A helical lysine near the C-terminus of the target, a HEPN domain-containing protein from Desulfobacterales, met all three CDR loops of the starting nanobody. The structures and binding effects described here were computed, and none was tested by experiment.

Target sequence: MPAKDKHLDIIDRNYKTLIHLSNPEPSDYTEWCIIIIYYMAFHYIQAYLDVNINEHPSSHAVLQNKIKNITQLKPLYGKYRQLEDDSRKARYEGQGFTIYSIRSDNLKNFQEIQNMIFTLLNIQDRQKYDLYKLFPLKRHS

Starting nanobody: EVQLVESGGGVVQPGGSLRLSCVASRIIVSDNIMAWYRQTPGNQRDWLATITDNGITVYADSVKGRFTVSRDNAKNTVYLQMNSLRPEDTALYYCRDNSNGYWGQGTLVTVSS

Here is the predicted structure of the unmutated complex.
Amino acid sequence: MPAKDKHLDIIDRNYKTLIHLSNPEPSDYTEWCIIIIYYMAFHYIQAYLDVNINEHPSSHAVLQNKIKNITQLKPLYGKYRQLEDDSRKARYEGQGFTIYSIRSDNLKNFQEIQNMIFTLLNIQDRQKYDLYKLFPLKRHS
Amino acid sequence: EVQLVESGGGVVQPGGSLRLSCVASRIIVSDNIMAWYRQTPGNQRDWLATITDNGITVYADSVKGRFTVSRDNAKNTVYLQMNSLRPEDTALYYCRDNSNGYWGQGTLVTVSS
């Protein structure tokens, strides 16, 4: 199986994990949701690097430098950086996140990365994930 | 506004089967992430199964292999097929539109010898 497809399979598996974490409410596990959203974006970038330069960076810092320095990925740098920064804060700094901030920031950045990678790789055998559907603002008891 | 109406609950012997239905109005089930939950008195609602807008199904470990979530888009209905039922499956079963946060009223399933 091509390494691109392994990364896309990992993204699919992480989406299922995100479904588990969003029950009964995504507000119960916001830090872990942030971490998973970041890893889905990380694996989209890895899929691009596998296909276009046959690279598999193991460190987040090396991957950040690749995004910054590859012309086709450079528009994603700020978006990826914000996702990674929030993932670090969720893991190490105990920072609380709200459903509102996840929707306005993390989901927006994830969606832009997903859209770009689908376009750049001409992905036709998989579906994009609309993560907004997992994080509703509306409450019902 | 949005209504989710569960049906199909009842009394069944251990090892039996039931199919629950959740008919939705004012939302389209195939456009949303739909899920099933159950609740026993004095406990939190337990998640059981999800069917996503993409048709992906995910199950809690406690019901995997015994329960199947599905949908009929023409009838705007989500189903939960429950097989090999056990007394511990006795609960009030809820349908939920997770994308919008709407709950149904619930349908009672009793598994007793």
């Amino acid at each position: 199986m091509p390494a691109k497809d392994k990364h896309l399979d990992i993204i699919d598996r992480n989406y299922k994990t995100l479904i588990h974490l969003s029950n009964p409410e995504p507000s119960d596990y916001t830090e872990w949701c942030i971490i998973i959203i970041y890893y889905m974006a990380f694996h989209y970038i890895q899929a691009y690097l596998d296909v276009n330069i046959n690279e598999h960076p193991s460190s987040h810092a090396v991957l950040q430098n690749k995004i910054k320095n590859i012309t086709q990925l450079k528009p994603l740098y700020g978006k990826y950086r914000q996702l990674e920064d929030d993932s670090r804060k969720a893991r190490y700094e105990g920072q609380g996140f709200t459903i509102y901030s996840i929707r306005s920031d993390n989901l927006k950045n994830f969606q832009e990365i997903q859209n770009m990678i689908f376009t750049l790789l001409n992905i036709q055998d998989r579906q994009k994930y609309d993560l907004y559907k997992l994080f509703p603002l509306k409450r019902h008891s | 506004e949005v209504q989710l109406v569960e049906s199909g609950g009842g009394v069944v012997q251990p090892g039996g089967s039931l199919r629950l239905s959740c008919v939705a109005s004012r939302i389209i089930v195939s456009d949303n992430i739909m899920a099933w939950y159950r609740q026993t008195p004095g406990n939190q609602r337990d998640w059981l199964a999800t069917i996503t807008d993409n048709g992906i199904t995910v199950y809690a470990d406690s019901v995997k292999g015994r329960f199947t979530v599905s949908r009929d888009n023409a009838k705007n209905t989500v189903y939960l097929q429950m097989n090999s039922l056990r007394p511990e499956d006795t609960a009030l079963y809820y349908c939920r539109d997770n994308s919008n946060g709407y709950w149904g009223q619930g349908t009672l399933v009793t598994v007793s010898s």

Residues were numbered sequentially along each chain, without an antibody numbering scheme. The lysine, target K133, contacted binder D31 and I33 in CDR1, D53 in CDR2 and S99 in CDR3. CDR2 also lay against a target helix bearing Y15, K16, I19 and H20, while CDR3 and the framework reached the loop carrying target N23, P24 and E25. Each trial edited the best nanobody so far, called the working design, and was compared with it.

## Trial 1: N100V

N100V, in CDR3, was predicted to weaken binding and was not kept. The asparagine had only grazed target P136 and H140, and valine made similarly faint contact with these and R139. A hydrophobic side chain may have had little to gain in so loose a spot, although the contacts did not clearly explain the loss.

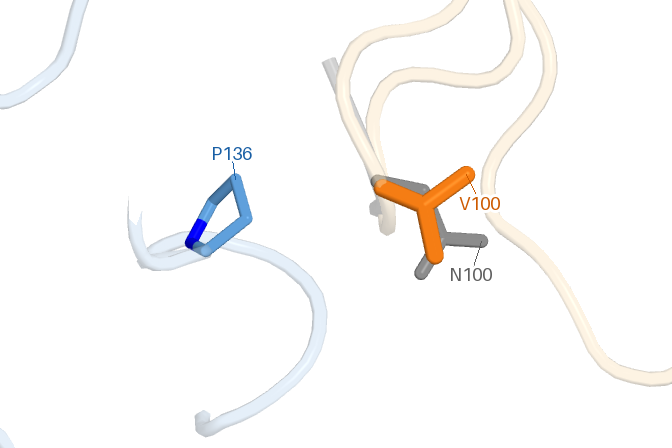
N100V near target P136, with the old side chain in gray, the new one in orange and target residues in blue. The close-ups each come from a single predicted structure, whose polar contacts are dashed; the text goes by what most predictions agree on, which may be fewer bonds.

## Trial 2: T52K and N100R

Together, T52K in CDR2 and N100R ranked far lower than the working design. Binder T52 had rested against target Y15, with N100 at the fringe of the interface, but the variant could not be placed reliably. Long cationic side chains may have been unwelcome near target K16 and R139, though neither edit could be blamed individually.

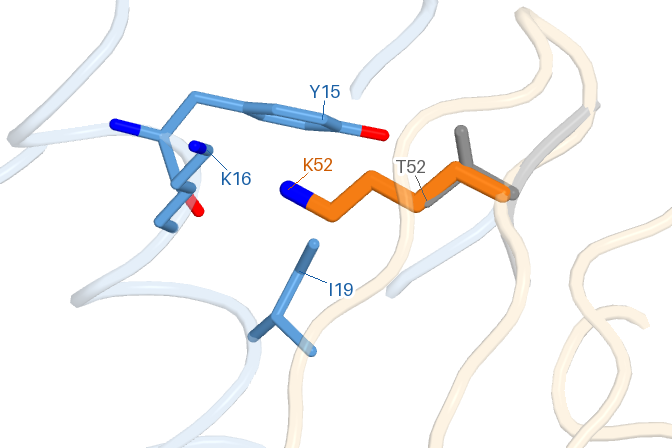
T52K with target Y15, K16 and I19, the variant superimposed on the earlier design's pose.

## Trial 3: S99V

The CDR3 edit S99V was predicted to weaken binding greatly. Serine had both packed against target K133 and hydrogen-bonded to its backbone. Valine kept the packing but, having no hydroxyl, lost the bond, which suggested that nonpolar contact alone was insufficient here.

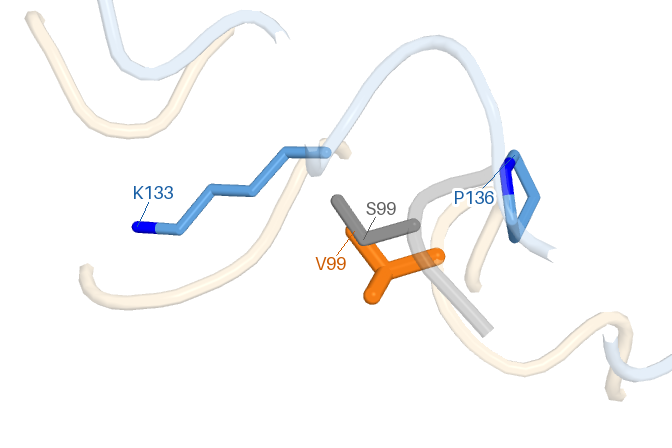
S99V beside target K133 and P136.

## Trial 4: T52N and R96L

Combining T52N with R96L in CDR3 gave a much lower rank. Binder R96 had formed a salt bridge with target E25 and a hydrogen bond to the backbone of P24, and leucine could supply neither. That loss was a plausible cause, but T52N also altered the residue facing target Y15, and no dependable pose emerged to show the new contacts.

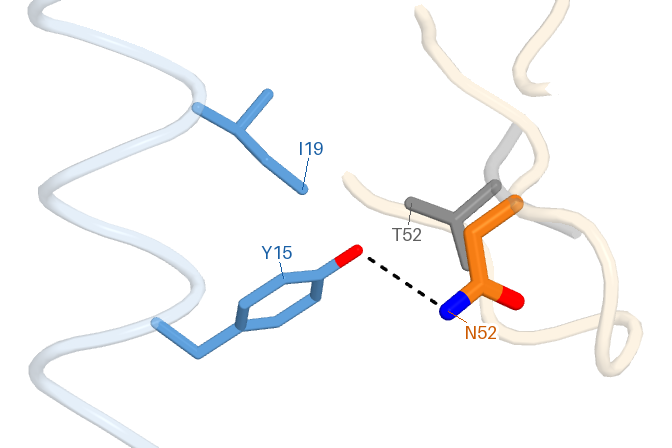
T52N near target Y15 and I19.

## Trial 5: T52H and S99V

T52H paired with S99V also ranked far lower. Histidine packed against target I19 in place of Y15, and valine again lacked the bond to the backbone of target K133. Elsewhere, the hydrogen bond to target N23 passed from binder Y37 to T50, binder I33 left target L134, and binder R96 approached the like-charged target R139. Because S99V had been very damaging alone, the effect of histidine remained uncertain.

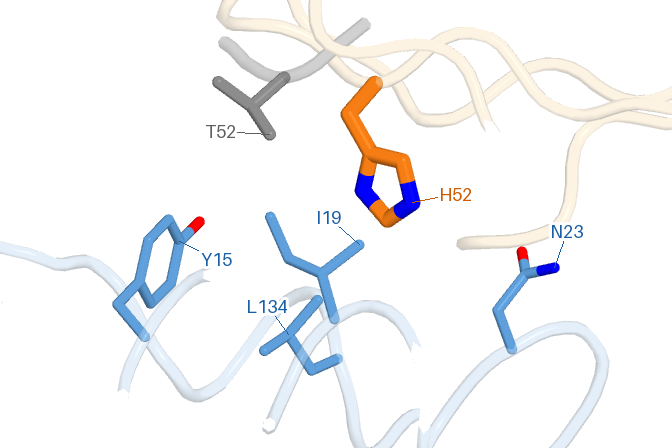
T52H with target Y15, I19, N23 and L134.

## Trial 6: N54Q and S99N

A large weakening of binding was predicted for N54Q, in CDR2, combined with S99N. The longer glutamine kept the packing against target Q127 and added hydrogen bonds to Q127 and the backbone of K128. Asparagine at binder position 99 still bonded to the backbone of target K133 but no longer packed against that residue. Extra hydrogen bonds thus did not ensure a better design.

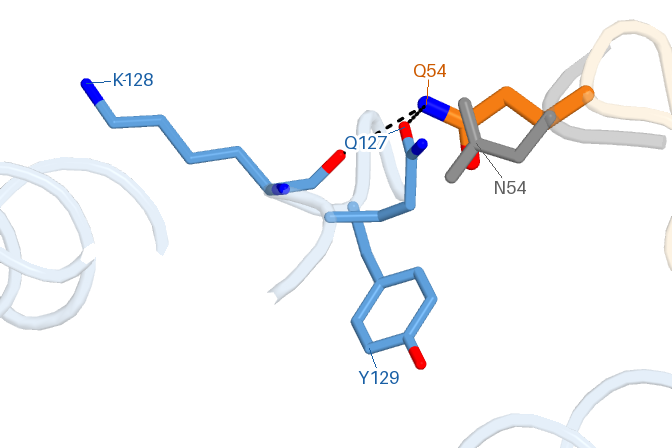
N54Q beside target Q127, K128 and Y129.

## Trial 7: S99Y

S99Y ranked lower, though by less than S99V had. Tyrosine lost the hydrogen bond to the backbone of target K133 while packing against both K133 and P136. The broader contact offered by its ring may have partly compensated.

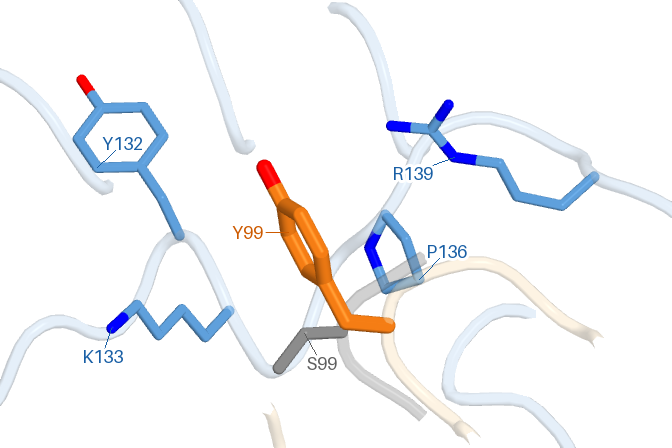
S99Y with target Y132, K133, P136 and R139.

## Trial 8: N98D and N100Y

The CDR3 pair N98D and N100Y was predicted to weaken binding sharply. Binder N98 had hydrogen-bonded to target N23, whereas N100 had made only marginal contact. The edits put a charge at the former position and a bulky ring at the latter, but the modeled complex was too uncertain to implicate either.

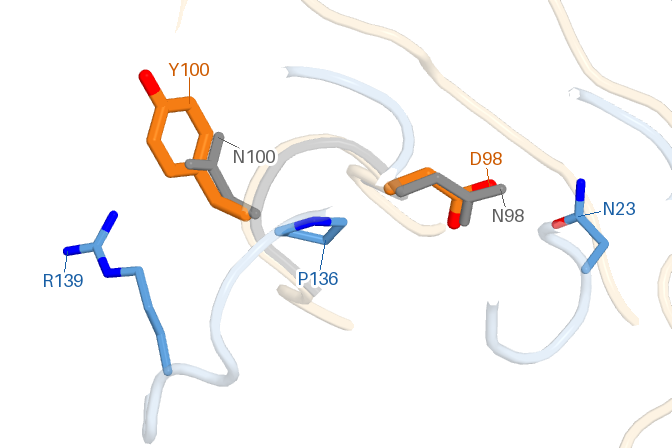
N98D and N100Y near target N23, P136 and R139.

## Trial 9: S99L and G101I

With S99L and G101I, both in CDR3, the design ranked far lower. Leucine left target K133 and only brushed R139, while isoleucine packed against target K138, replacing the glycine's faint contact with P136. The nanobody shifted, losing the hydrogen bonds from its R96 to the target P24 backbone and from its N98 to target N23. The original pose may have been unable to accommodate the added bulk.

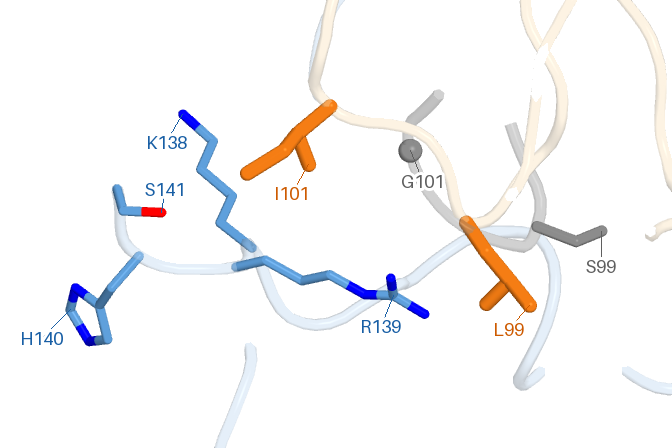
S99L and G101I with target K138, R139, H140 and S141, the old binder superimposed on the new pose.

## Trial 10: S99G

S99G was predicted to weaken binding severely. Glycine removed the side chain that had bonded to and packed against target K133, and no convincing pose was obtained. Smallness alone evidently did not suit this position, and added loop flexibility may have contributed.

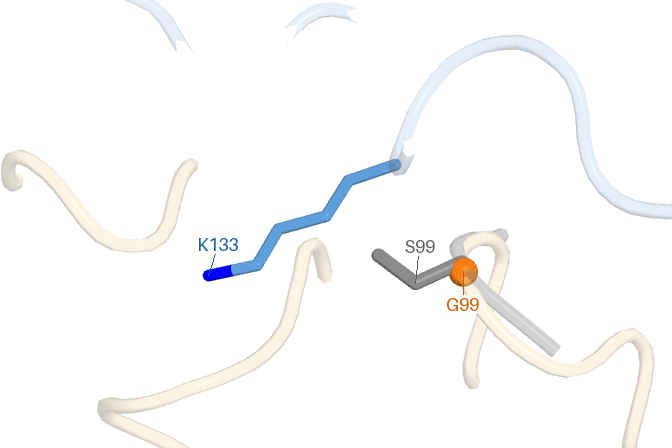
S99G next to target K133.

## Trial 11: T50V

In CDR2, T50V lowered the rank. Threonine and valine are nearly the same shape, and both packed against target I19, so the contacts left the result unexplained. The threonine hydroxyl may have better suited a position close to the polar target N23.

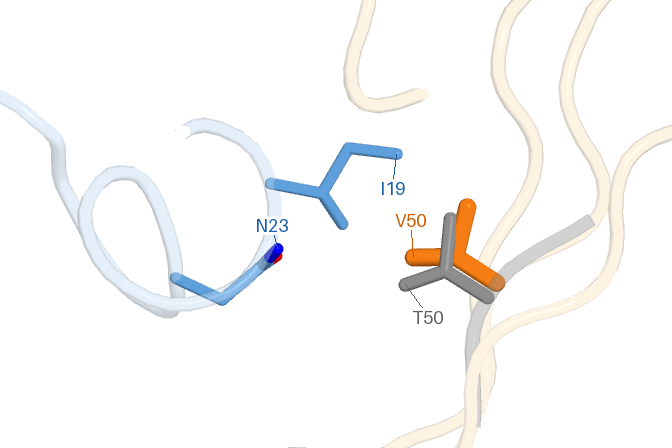
T50V with target I19 and N23.

## Trial 12: N98S

N98S was predicted to strengthen binding and entered the working design as the first edit carried forward. The asparagine's hydrogen bond to target N23 disappeared, and serine only skimmed target N23, K133 and P136. That bond was therefore dispensable in the model. A smaller polar residue may have let CDR3 settle more comfortably, but no new contact accounted for the gain.

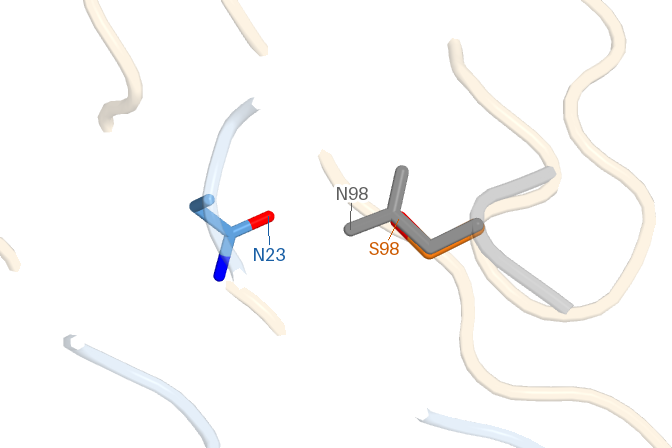
N98S beside target N23.

## Trial 13: I33E

The CDR1 edit I33E ranked far below the new working design. Isoleucine had packed against target K133 and L134, whereas the glutamate variant had no trustworthy placement. Despite the nearby lysine, this spot probably called for nonpolar contact, and burying a carboxylate against leucine would be costly.

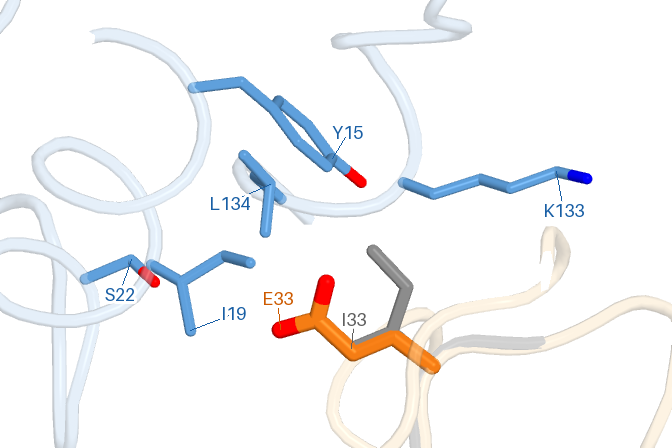
I33E with target Y15, I19, S22, K133 and L134, the variant overlaid on the earlier design's pose.

## Trial 14: I33V

I33V left the rank essentially unchanged and was not adopted in this trial. Valine preserved the packing against target K133 and L134, consistent with a preference for nonpolar side chains. Binder D53 lost its packing and salt bridge with target K133 and lay near the like-charged D130, while binder N54 gained a hydrogen bond to target Q127. These changes may have offset each other or mattered little.

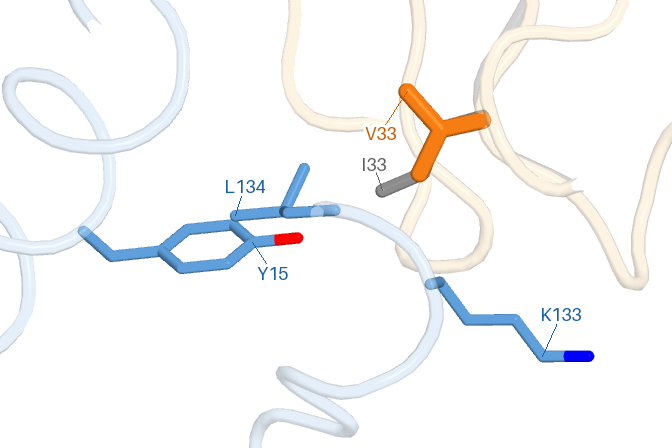
I33V with target Y15, K133 and L134.

## Trial 15: T52V and S99P

Binding was predicted to weaken greatly with T52V and S99P. In the working design, binder T52 packed against target Y15 and I19, and binder S99 retained its bond to the target K133 backbone. Both hydroxyls were removed, and proline would also have constrained CDR3. The resulting pose was unreliable, and the two effects could not be separated.

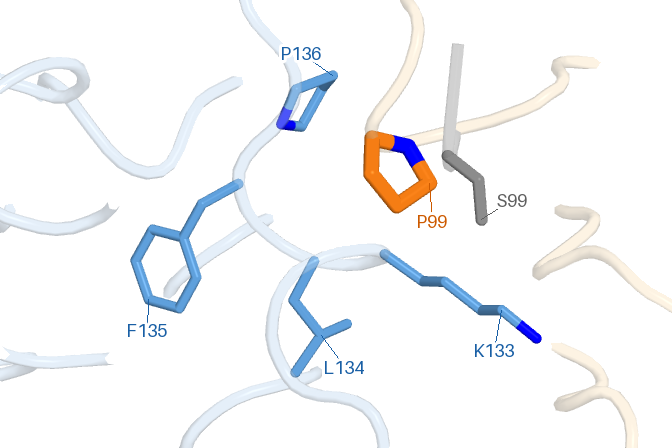
S99P with target K133, L134, F135 and P136, the variant overlaid on the earlier design's pose.

## Trial 16: I33V and T52S

I33V together with T52S ranked higher, and both edits joined N98S in the working design. Valine still packed against target K133 and L134, and serine kept contact with target Y15 while giving up I19. Binder D53 again lost its salt bridge to target K133 and sat near D130. Since I33V alone had been neutral, the gain pointed to T52S, by itself or in concert with valine. Dropping a methyl group while keeping the hydroxyl may have eased the fit against the helix.

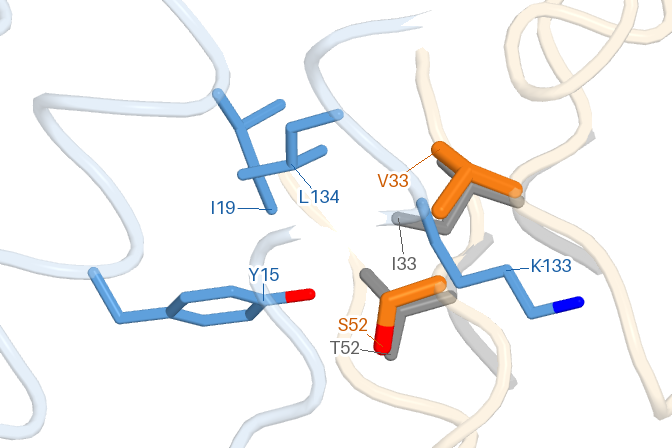
I33V and T52S with target Y15, I19, K133 and L134.

## Trial 17: S99N

On its own, S99N was predicted to weaken binding markedly. Like serine, asparagine packed against target K133 and bonded to its backbone, and binder D53 even regained its salt bridge to that lysine. The contacts did not explain the drop, though the larger amide may have made the bond with poorer geometry. This edit could also have accounted for the loss in trial 6.

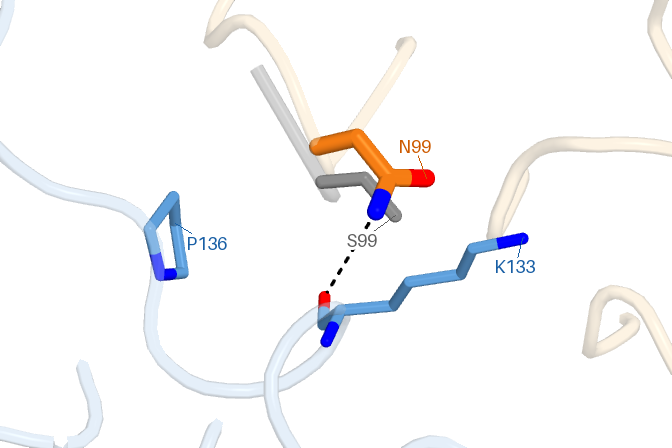
S99N near target K133 and P136.

## Trial 18: S99D

S99D ranked far lower and was discarded. Aspartate packed against target K133 and formed a salt bridge with it, but lost serine's hydrogen bond to the backbone. Pairing with the flexible lysine side chain apparently could not replace serine's fit against the main chain.

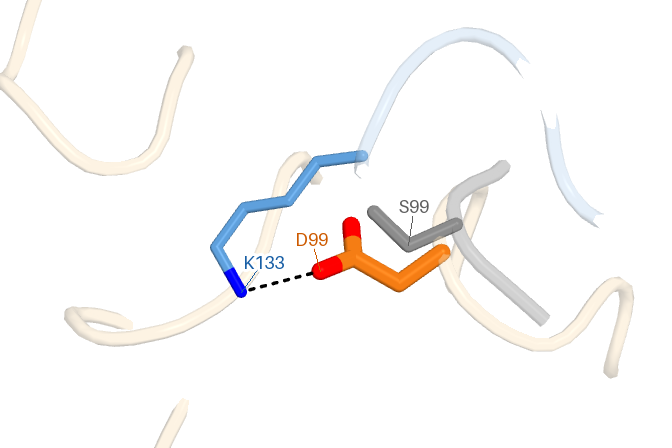
S99D beside target K133.

## The final design and the target's preferences

The best design overall came from trial 16 and carried I33V, T52S and N98S. It ranked higher than the starting nanobody, and its interface was predicted with confidence.

Final nanobody: EVQLVESGGGVVQPGGSLRLSCVASRIIVSDNVMAWYRQTPGNQRDWLATISDNGITVYADSVKGRFTVSRDNAKNTVYLQMNSLRPEDTALYYCRDSSNGYWGQGTLVTVSS

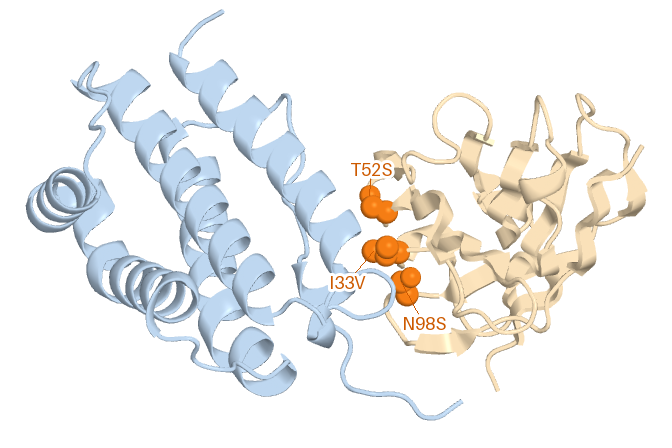
The whole final complex, with the target in pale blue, the binder in pale orange and the side chains that differ from the start as orange spheres.

The predictions most clearly favored serine at binder position 99, packed against target K133 and bonded to its backbone. Every replacement tried there ranked lower. They also favored valine or isoleucine at binder position 33 against target K133 and L134, threonine over valine at 50 against target I19, and small serines at 98 and, alongside V33, at 52.

The rest of the modeled interface used binder I56 and V58 against the target helix, framework Y37 and W47 around target N23, and binder R96 paired with target E25. None was edited alone, so their importance was inferred from contacts.

The predictions argued against glutamate at binder position 33 and valine at 100 and, less firmly because the edits came in pairs, against larger residues at 52 or removing R96. Overall, they favored compact side chains, nonpolar at 33 and hydroxyl-bearing at 50, 52, 98 and 99, over added bulk or extra salt bridges to target K133.